# Tuning a nanobody against TapY2

The target is a TapY2 family type IVa secretion system protein from Thalassotalea: MVIRTLICLTALFCSTNALAAQKQEMKCYVKDATGVDGIYLINSLQARIPYLKTDLVGKKFTKGLAKNRRIEQVVECVKETDEFDNVIARQLDRQTLR

The starting binder is a nanobody: QVQLVESGGGLVQTGDSLRLSCAASGRTSSLIIMGWFRQAPGKERELVAAINVKNGNTYYADFAKGRFTISRDNAKNMLYLRMSSLKPEDTAVYYCAAADEYLYSLSPEYFDYWGQGTQVTVSS

In silico complex, binder last:
């Protein structure tokens, strides 16, 4: 009885790997090679969240009259529902008007 | 494929109120973000205020908070900027701008469409 209870508890905690396969809405404060910045939205796999600062480098972030820009640097990523620590990122996040 | 035309600028005195209008024409149903920018002589173009025309969310530059109000009449395809308590430092050319997508920020280079501008001059 005790061994079965411990197995169930460890199996329940091990099943959190299915949660890691889920996607999480993330927002990232990014810059191009010239220092032009913005808030980049991405629906990331949970397992890839620790690697966003490298995974996003090279992705396009161009709109409107902006030239073909690519992400050179990812400064900070947080969950969409969280607040950035970076003050500039918080200001830019409010500017997206979403 | 969207045209923007500003009007309502002019010469006013310190403390006056003024309403700027921007008439949008063409394929306006695709627009998501509209805003007002201004440019004083020798300065860079700067954001005044912006609105999401679908949900009504607004953003104001710090100098505009409490004095300026952005609004949109979707039926008439009009964008407005009501300016009150005007100061000499508000003297600039005011531009209407629009985008047909969500933006990474309200930086001018992200906007698709621009008007010709309307001059506002505030005397002491």
């Amino acid at each position: 009885m005790v061994i079965r209870t411990l197995i169930c508890l460890t199996a329940l905690f091990c099943s959190t790997n299915a949660l890691a396969a889920q996607k999480q809405e993330m927002k990232c404060y990014v810059k191009d090679a010239t220092g032009v910045d913005g808030i980049y939205l991405i629906n990331s796999l949970q397992a890839r969240i620790p690697y966003l600062k490298t995974d996003l480098v090279g992705k396009k972030f161009t709109k409107g009259l902006a030239k073909n820009r690519r992400i050179e640097q990812v400064v900070e990523c947080v969950k969409e529902t969280d607040e950035f620590d970076n003050v500039i990122a918080r200001q830019l996040d409010r500017q997206t008007l979403r | 494929q969207v045209q923007l035309v500003e009007s309502g600028g002019g010469l006013v005195q310190t403390g006056d109120s003024l309403r700027l209008s921007c008439a949008a024409s063409g394929r306006t149903s695709s627009l998501i973000i509209m805003g007002w920018f201004r440019q004083a002589p020798g300065k860079e173009r700067e954001l005044v205020a912006a609105i999401n025309v679908k949900n009504g969310n607004t953003y104001y530059a710090d100098f505009a908070k409490g004095r300026f109000t952005i609004s949109r009449d979707n039926a008439k395809n009009m964008l407005y900027l009501r300016m009150s308590s005007l100061k000499p430092e508000d003297t600039a050319v005011y531009y209407c701008a629009a985008a047909d997508e969500y933006l990474y920020s309200l930086s001018p280079e992200y906007f698709d469409y621009w008007g010709q501008g309307t001059q506002v001059t505030v005397s002491s």

The site spans target strand residues Val36 to Tyr40, a loop region from Lys60 to Arg69, and a helix and tail from Gln91 to Arg98. Numbering is sequential along each chain, with no antibody scheme.

Every structure here is modeled, and every verdict on binding is a prediction drawn from those models, not a measurement. Each mutant alters the binder and is compared with the incumbent, the best design so far.

## 1. Positions 101 and 106

Does p.Glu101Trp + p.Leu106His make a better binder? In CDR3, Glu101 forms a salt bridge with target Lys63, while Leu106 rests on target Gln95 and hydrogen-bonds to it through its backbone.

No, the prediction is a far worse one, with no reliable pose. Tryptophan cannot keep the salt bridge, though either change could be responsible.

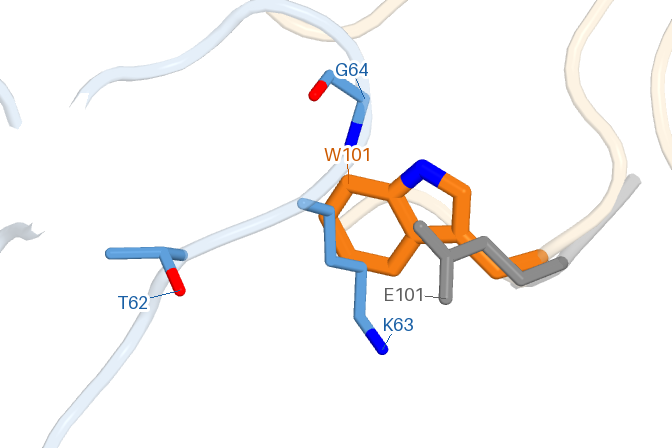
The p.Glu101Trp change overlaid on the earlier pose near target Thr62, Lys63 and Gly64, with the old side chain gray, the new one orange and the target blue. In every panel, a dashed line is a polar contact in that particular model; some don't hold up in repeat predictions, and the text doesn't count them.

## 2. Positions 104 and 109

Does p.Tyr104Met + p.Glu109Tyr leave binding unchanged? In CDR3, Tyr104 lies against target Gly38, Phe61 and Thr62, hydrogen-bonding to the Ile39 and Thr62 backbones. Glu109 forms a salt bridge with target Arg69.

No, predicted binding goes up, and both changes carry forward. Met104 loses the Thr62 bond but adds packing on target Ile39 and Tyr40. Tyr109 lies against target Val36 and Arg69 and pairs its backbone with Leu65 and Ala66. Broader packing may outweigh the lost salt bridge.

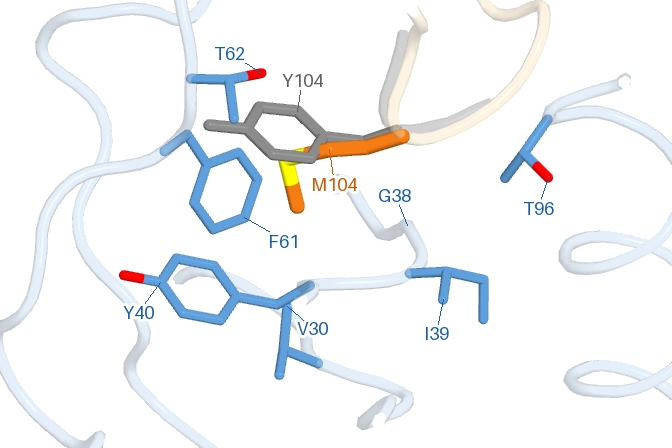
The p.Tyr104Met change among target Gly38, Ile39, Tyr40, Phe61 and Thr62.

## 3. Positions 59 and 110

What happens to affinity with p.Tyr59Phe + p.Tyr110Arg? Tyr59 in CDR2 hydrogen-bonds to target Gln91 and Gln95 and covers Arg94, Gln95 and Leu97. Tyr110 in CDR3 touches target Phe61 and Ala66 and bonds to the Asp37 backbone.

Predicted affinity falls steeply, and the complex no longer models convincingly. Phenylalanine lacks Tyr59's hydroxyl, and arginine brings charge to a largely nonpolar spot; either might hurt.

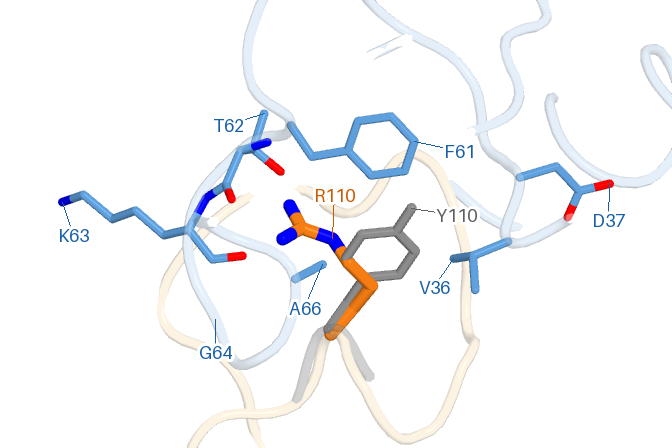
The p.Tyr110Arg change overlaid on the earlier pose near target Asp37, Phe61 and Ala66.

## 4. Positions 51 and 103

Is p.Ile51Phe + p.Leu103Tyr better, worse or equivalent? Ile51 in CDR2 only grazes target Leu97, as Leu103 in CDR3 does target Thr96.

It is predicted to be much worse, with no dependable pose. Such faint contacts do not explain the loss, although larger rings could disturb the binder's own loops.

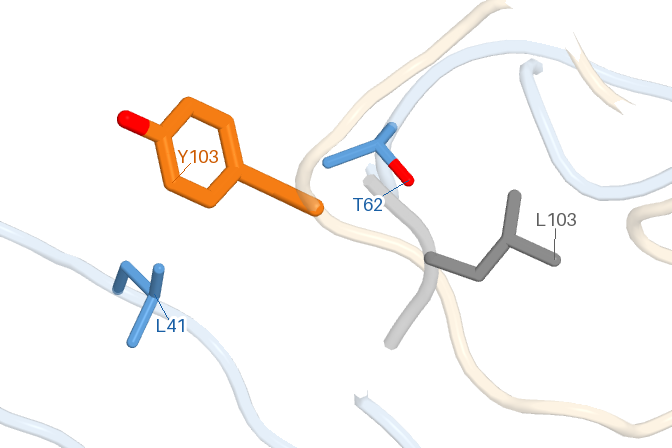
The p.Leu103Tyr change overlaid on the earlier pose near target Leu41 and Thr62.

## 5. Positions 33 and 109

Which tag fits p.Ile33Trp + p.Tyr109Trp: better, worse or tie? Ile33 in CDR1 sits against target Leu97, and Tyr109 against target Val36 and Arg69.

Worse, by a wide predicted margin, and the binder's placement becomes uncertain. Tryptophan may be too bulky at one or both positions.

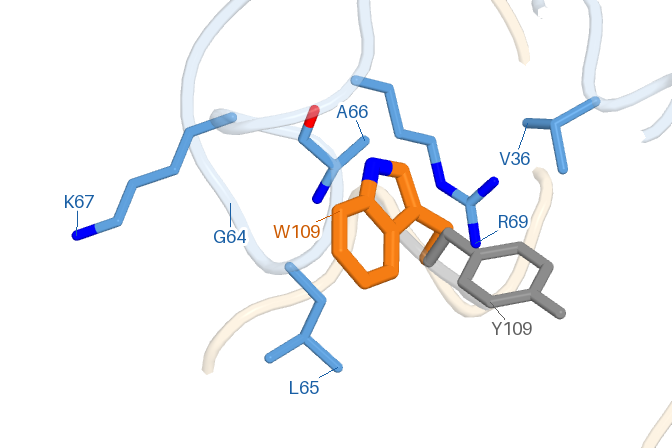
The p.Tyr109Trp change overlaid on the earlier pose near target Val36, Leu65, Ala66 and Arg69.

## 6. Positions 106 and 109

What is the net effect of p.Leu106Trp + p.Tyr109Met? Leu106 holds target Gln95, while Tyr109 covers target Val36 and Arg69.

A large net loss in predicted binding, without a trustworthy pose. A big ring at 106 could crowd the target helix, but the methionine's share is unknown.

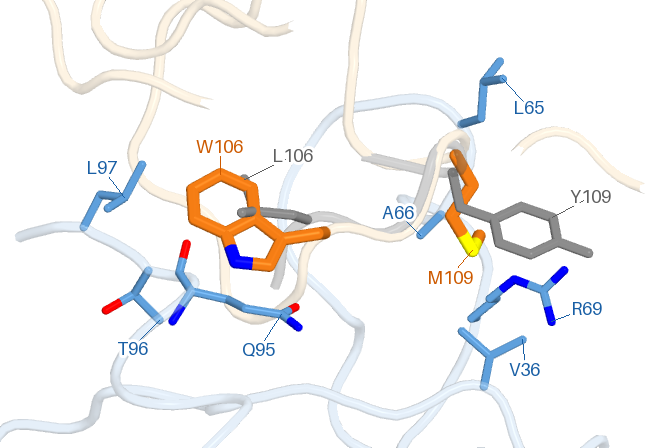
The p.Leu106Trp + p.Tyr109Met changes overlaid on the earlier pose near target Val36, Arg69, Gln95 and Leu97.

## 7. Positions 103 and 109

Does p.Leu103Ser + p.Tyr109Trp improve the binder? Leu103 brushes target Thr96, and Tyr109 pairs its backbone with target Leu65 and Ala66.

No, it is predicted to be far worse, and no clear pose emerges. Both mutants carrying Trp109 fare badly, which makes it a suspect, though neither isolates it.

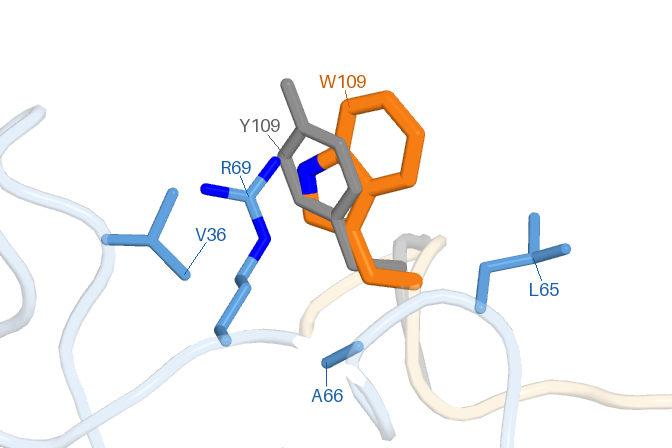
The p.Tyr109Trp change overlaid on the earlier pose beside target Val36, Leu65, Ala66 and Arg69.

## 8. Position 105

Does p.Ser105Met leave binding as it is? Ser105 in CDR3 lightly touches target Asp37, Gly38, Leu92 and Gln95.

No, predicted binding drops sharply. Met105 packs against target Leu92, and binder Asn57 gains a bond to the target Arg98 backbone. However, binder Tyr59, Tyr102 and Tyr109 lose contacts with target Gln91, Arg98 and Val36, respectively. A longer side chain between strand and helix probably nudges the binder out of place.

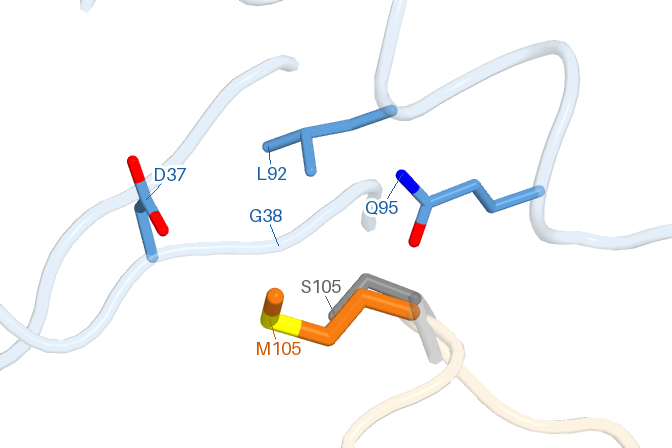
The p.Ser105Met change among target Asp37, Gly38, Leu92 and Gln95.

## 9. Position 109

How does affinity respond to p.Tyr109Asn? Tyr109 packs against target Val36 and Arg69 and bonds to the Leu65 and Ala66 backbones.

Predicted affinity falls. Asn109 keeps only the Leu65 backbone bond, and binder Tyr102 leaves target Arg98. A short polar side chain seems a poor cover for the nonpolar Val36.

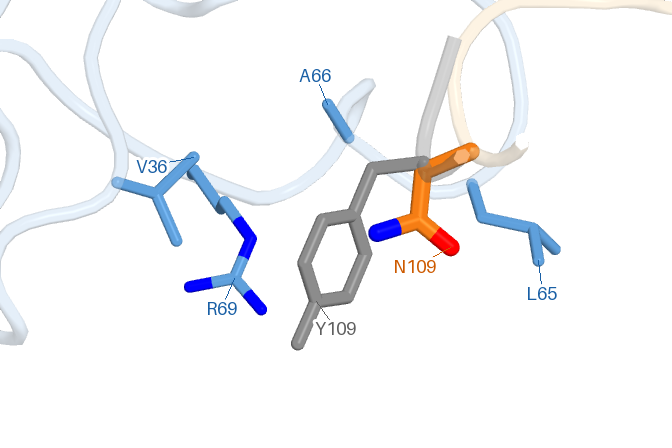
The p.Tyr109Asn change near target Val36, Leu65, Ala66 and Arg69.

## 10. Position 109

Is p.Tyr109Leu better, worse or equivalent? The incumbent's Tyr109 again has its ring against target Val36 and Arg69.

It is a better binder by prediction and becomes the incumbent. Leu109 keeps the target Val36 packing and Leu65 backbone bond, giving up Arg69 and Ala66. Since similarly sized asparagine loses ground, compact hydrophobic contact with Val36 is probably what counts.

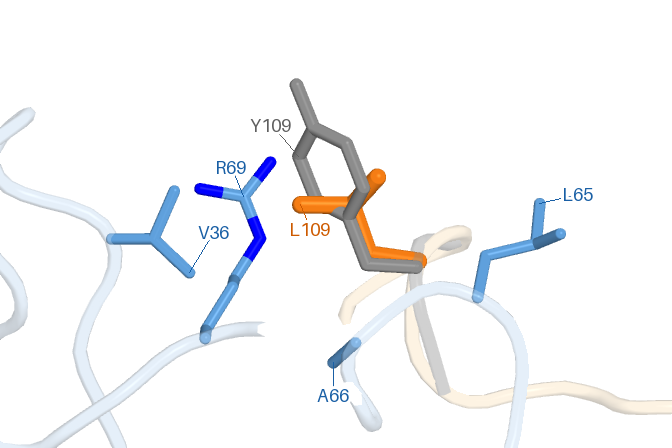
The p.Tyr109Leu change near target Val36, Leu65, Ala66 and Arg69.

## 11. Position 103

Should p.Leu103Arg be tagged better, worse or tie? Leu103 makes only glancing contact with target Thr96.

Far worse, says the prediction, with no credible pose. That contact cannot explain it. Since mutants carrying tyrosine or serine here also fare badly, leucine may help shape CDR3.

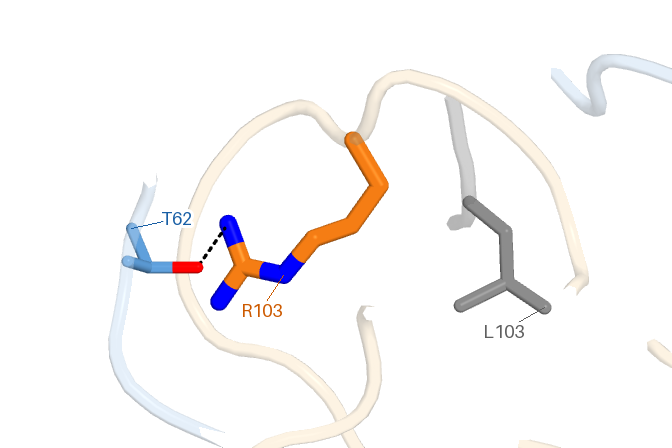
The p.Leu103Arg change beside target Thr62.

## 12. Position 105

What net effect does p.Ser105Gln have? In this incumbent, Ser105 rests against target Leu92.

A net loss in predicted binding. Gln105 keeps that contact and hydrogen-bonds to target Asp37, including its backbone. As with methionine, extra length may cost more than new contacts repay.

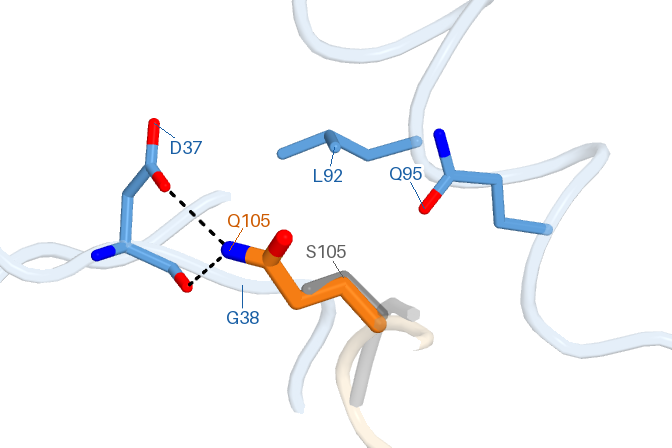
The p.Ser105Gln change among target Asp37, Gly38, Leu92 and Gln95.

## 13. Position 106

Does p.Leu106Asn make a better binder? Leu106 packs against target Gln95 and bonds to it through its backbone.

No, the predicted binder is far worse and has no settled pose. Asparagine could offer the same backbone bond, so leucine's nonpolar shape likely matters, consistent with the earlier histidine and tryptophan mutants.

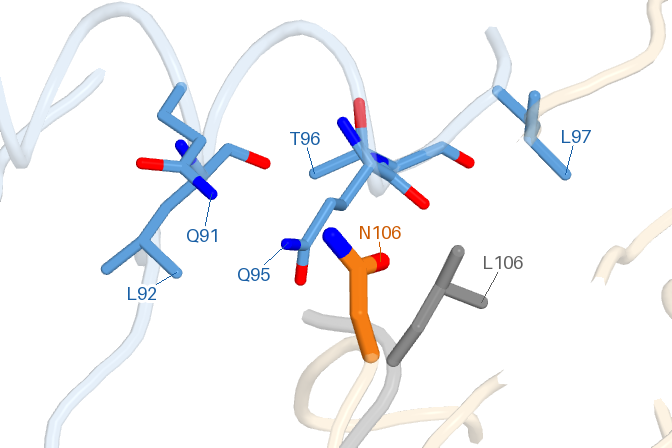
The p.Leu106Asn change overlaid on the earlier pose near target Leu92, Gln95 and Leu97.

## 14. Positions 59 and 112

Does p.Tyr59His + p.Asp112His leave binding unchanged? Tyr59 lies on target Arg94 and Gln95, while Asp112 in CDR3 skims target Gly64.

No, predicted binding goes far down. His59 hardly reaches target Gln95, and His112 meets target Lys63. Despite some new packing elsewhere, binder Asn52 and Leu106 lose their bonds to target Leu97 and Gln95, and Glu101 loses packing on Lys63. The grip on the helix appears to loosen, though either change could contribute.

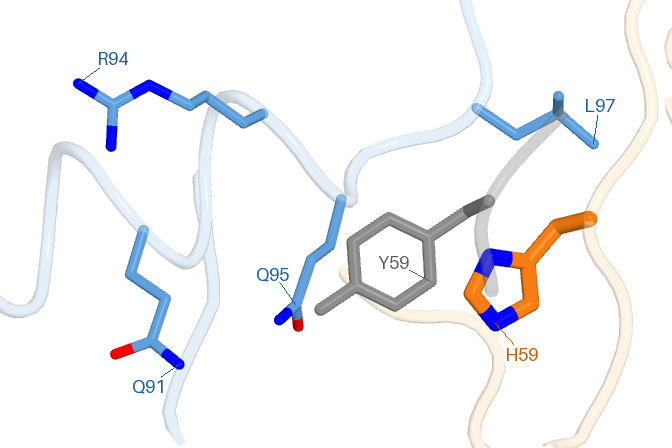
The p.Tyr59His change near target Gln91, Arg94, Gln95 and Leu97.

## 15. Positions 57 and 110

What happens to affinity with p.Asn57Leu + p.Tyr110Phe? Asn57 in CDR2 grazes target Leu97 and Arg98. Tyr110 touches target Phe61 and Ala66 and bonds to the Asp37 backbone.

Predicted affinity rises, and both changes are kept. Leu57 packs against target Leu97 and Arg98, while Phe110 loses the Asp37 bond and sits on target Phe61 and Thr62. Binder Asn55 shifts its hydrogen bond from the target Arg98 backbone to Leu97's. Closer nonpolar packing plausibly helps, but the credit cannot be divided.

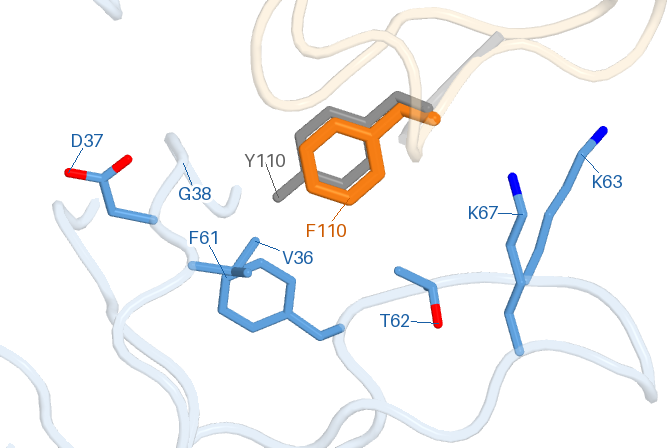
The p.Tyr110Phe change near target Val36, Asp37, Phe61 and Thr62.

## 16. Positions 104 and 112

Is p.Met104Tyr + p.Asp112Lys better, worse or equivalent? Met104 lies against target Gly38, Ile39, Tyr40 and Phe61, pairing its backbone with Ile39. Asp112 has no lasting target contact.

It is predicted to be better, and both changes stay. The restored Tyr104 keeps the backbone pairing and trades Ile39 packing for target Thr62 and Lys63, while Lys112 only brushes target Gly64 and Leu65. Binder Tyr102 gains a backbone bond to Lys63, and Asn52 and Tyr59 add packing on the tail and helix. The ring may seat CDR3 better, but neither change is isolated.

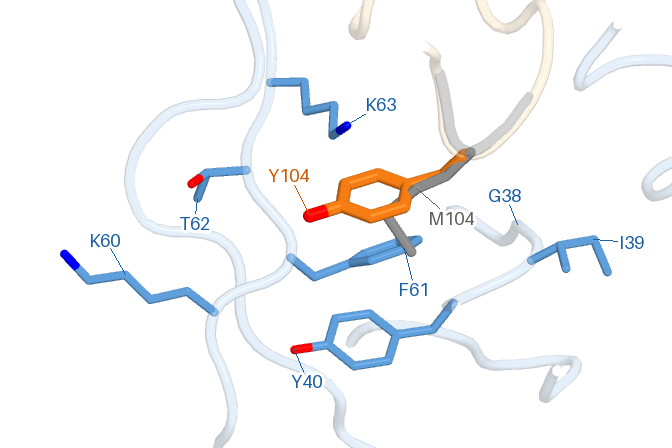
The p.Met104Tyr change among target Gly38, Tyr40, Phe61, Thr62 and Lys63.

## The resulting design

Mutant 16 is the best overall: QVQLVESGGGLVQTGDSLRLSCAASGRTSSLIIMGWFRQAPGKERELVAAINVKNGLTYYADFAKGRFTISRDNAKNMLYLRMSSLKPEDTAVYYCAAADEYLYSLSPLFFKYWGQGTQVTVSS

It differs from the start by p.Asn57Leu + p.Glu109Leu + p.Tyr110Phe + p.Asp112Lys. Its predicted binding is far better, and its interface is modeled with confidence.

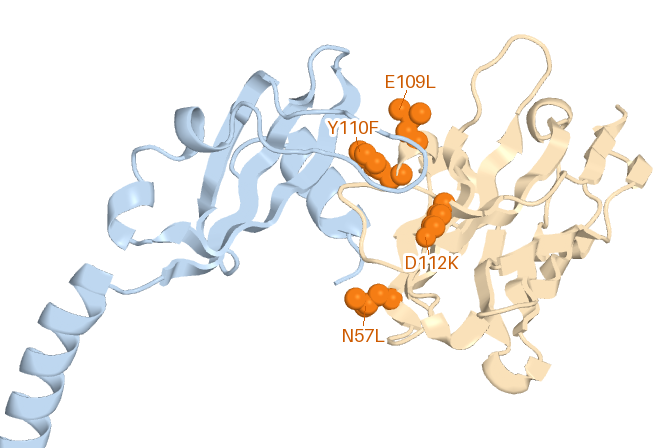
The whole final complex, with the target pale blue, the binder pale orange and side chains that differ from the start as orange spheres.

## What this target wants

The predictions favor a CDR3 with tyrosine or methionine at 104, its backbone paired with target Ile39, and Glu101 facing target Lys63. They favor a small serine at 105, leucine at 103 and 106, and leucine at 109 beside Phe110 to cover target Val36 and Phe61. Along the target's helix and tail, they favor Tyr59 on Gln91, Arg94 and Gln95, Ile33 and Leu57 against Leu97, and Asn52 and Asn55 bonded to that residue's backbone.

They disfavor longer side chains at binder position 105, asparagine at 106 or 109, and arginine at 103. Every mutant adding tryptophan is also predicted to bind far worse, though each carries a second change.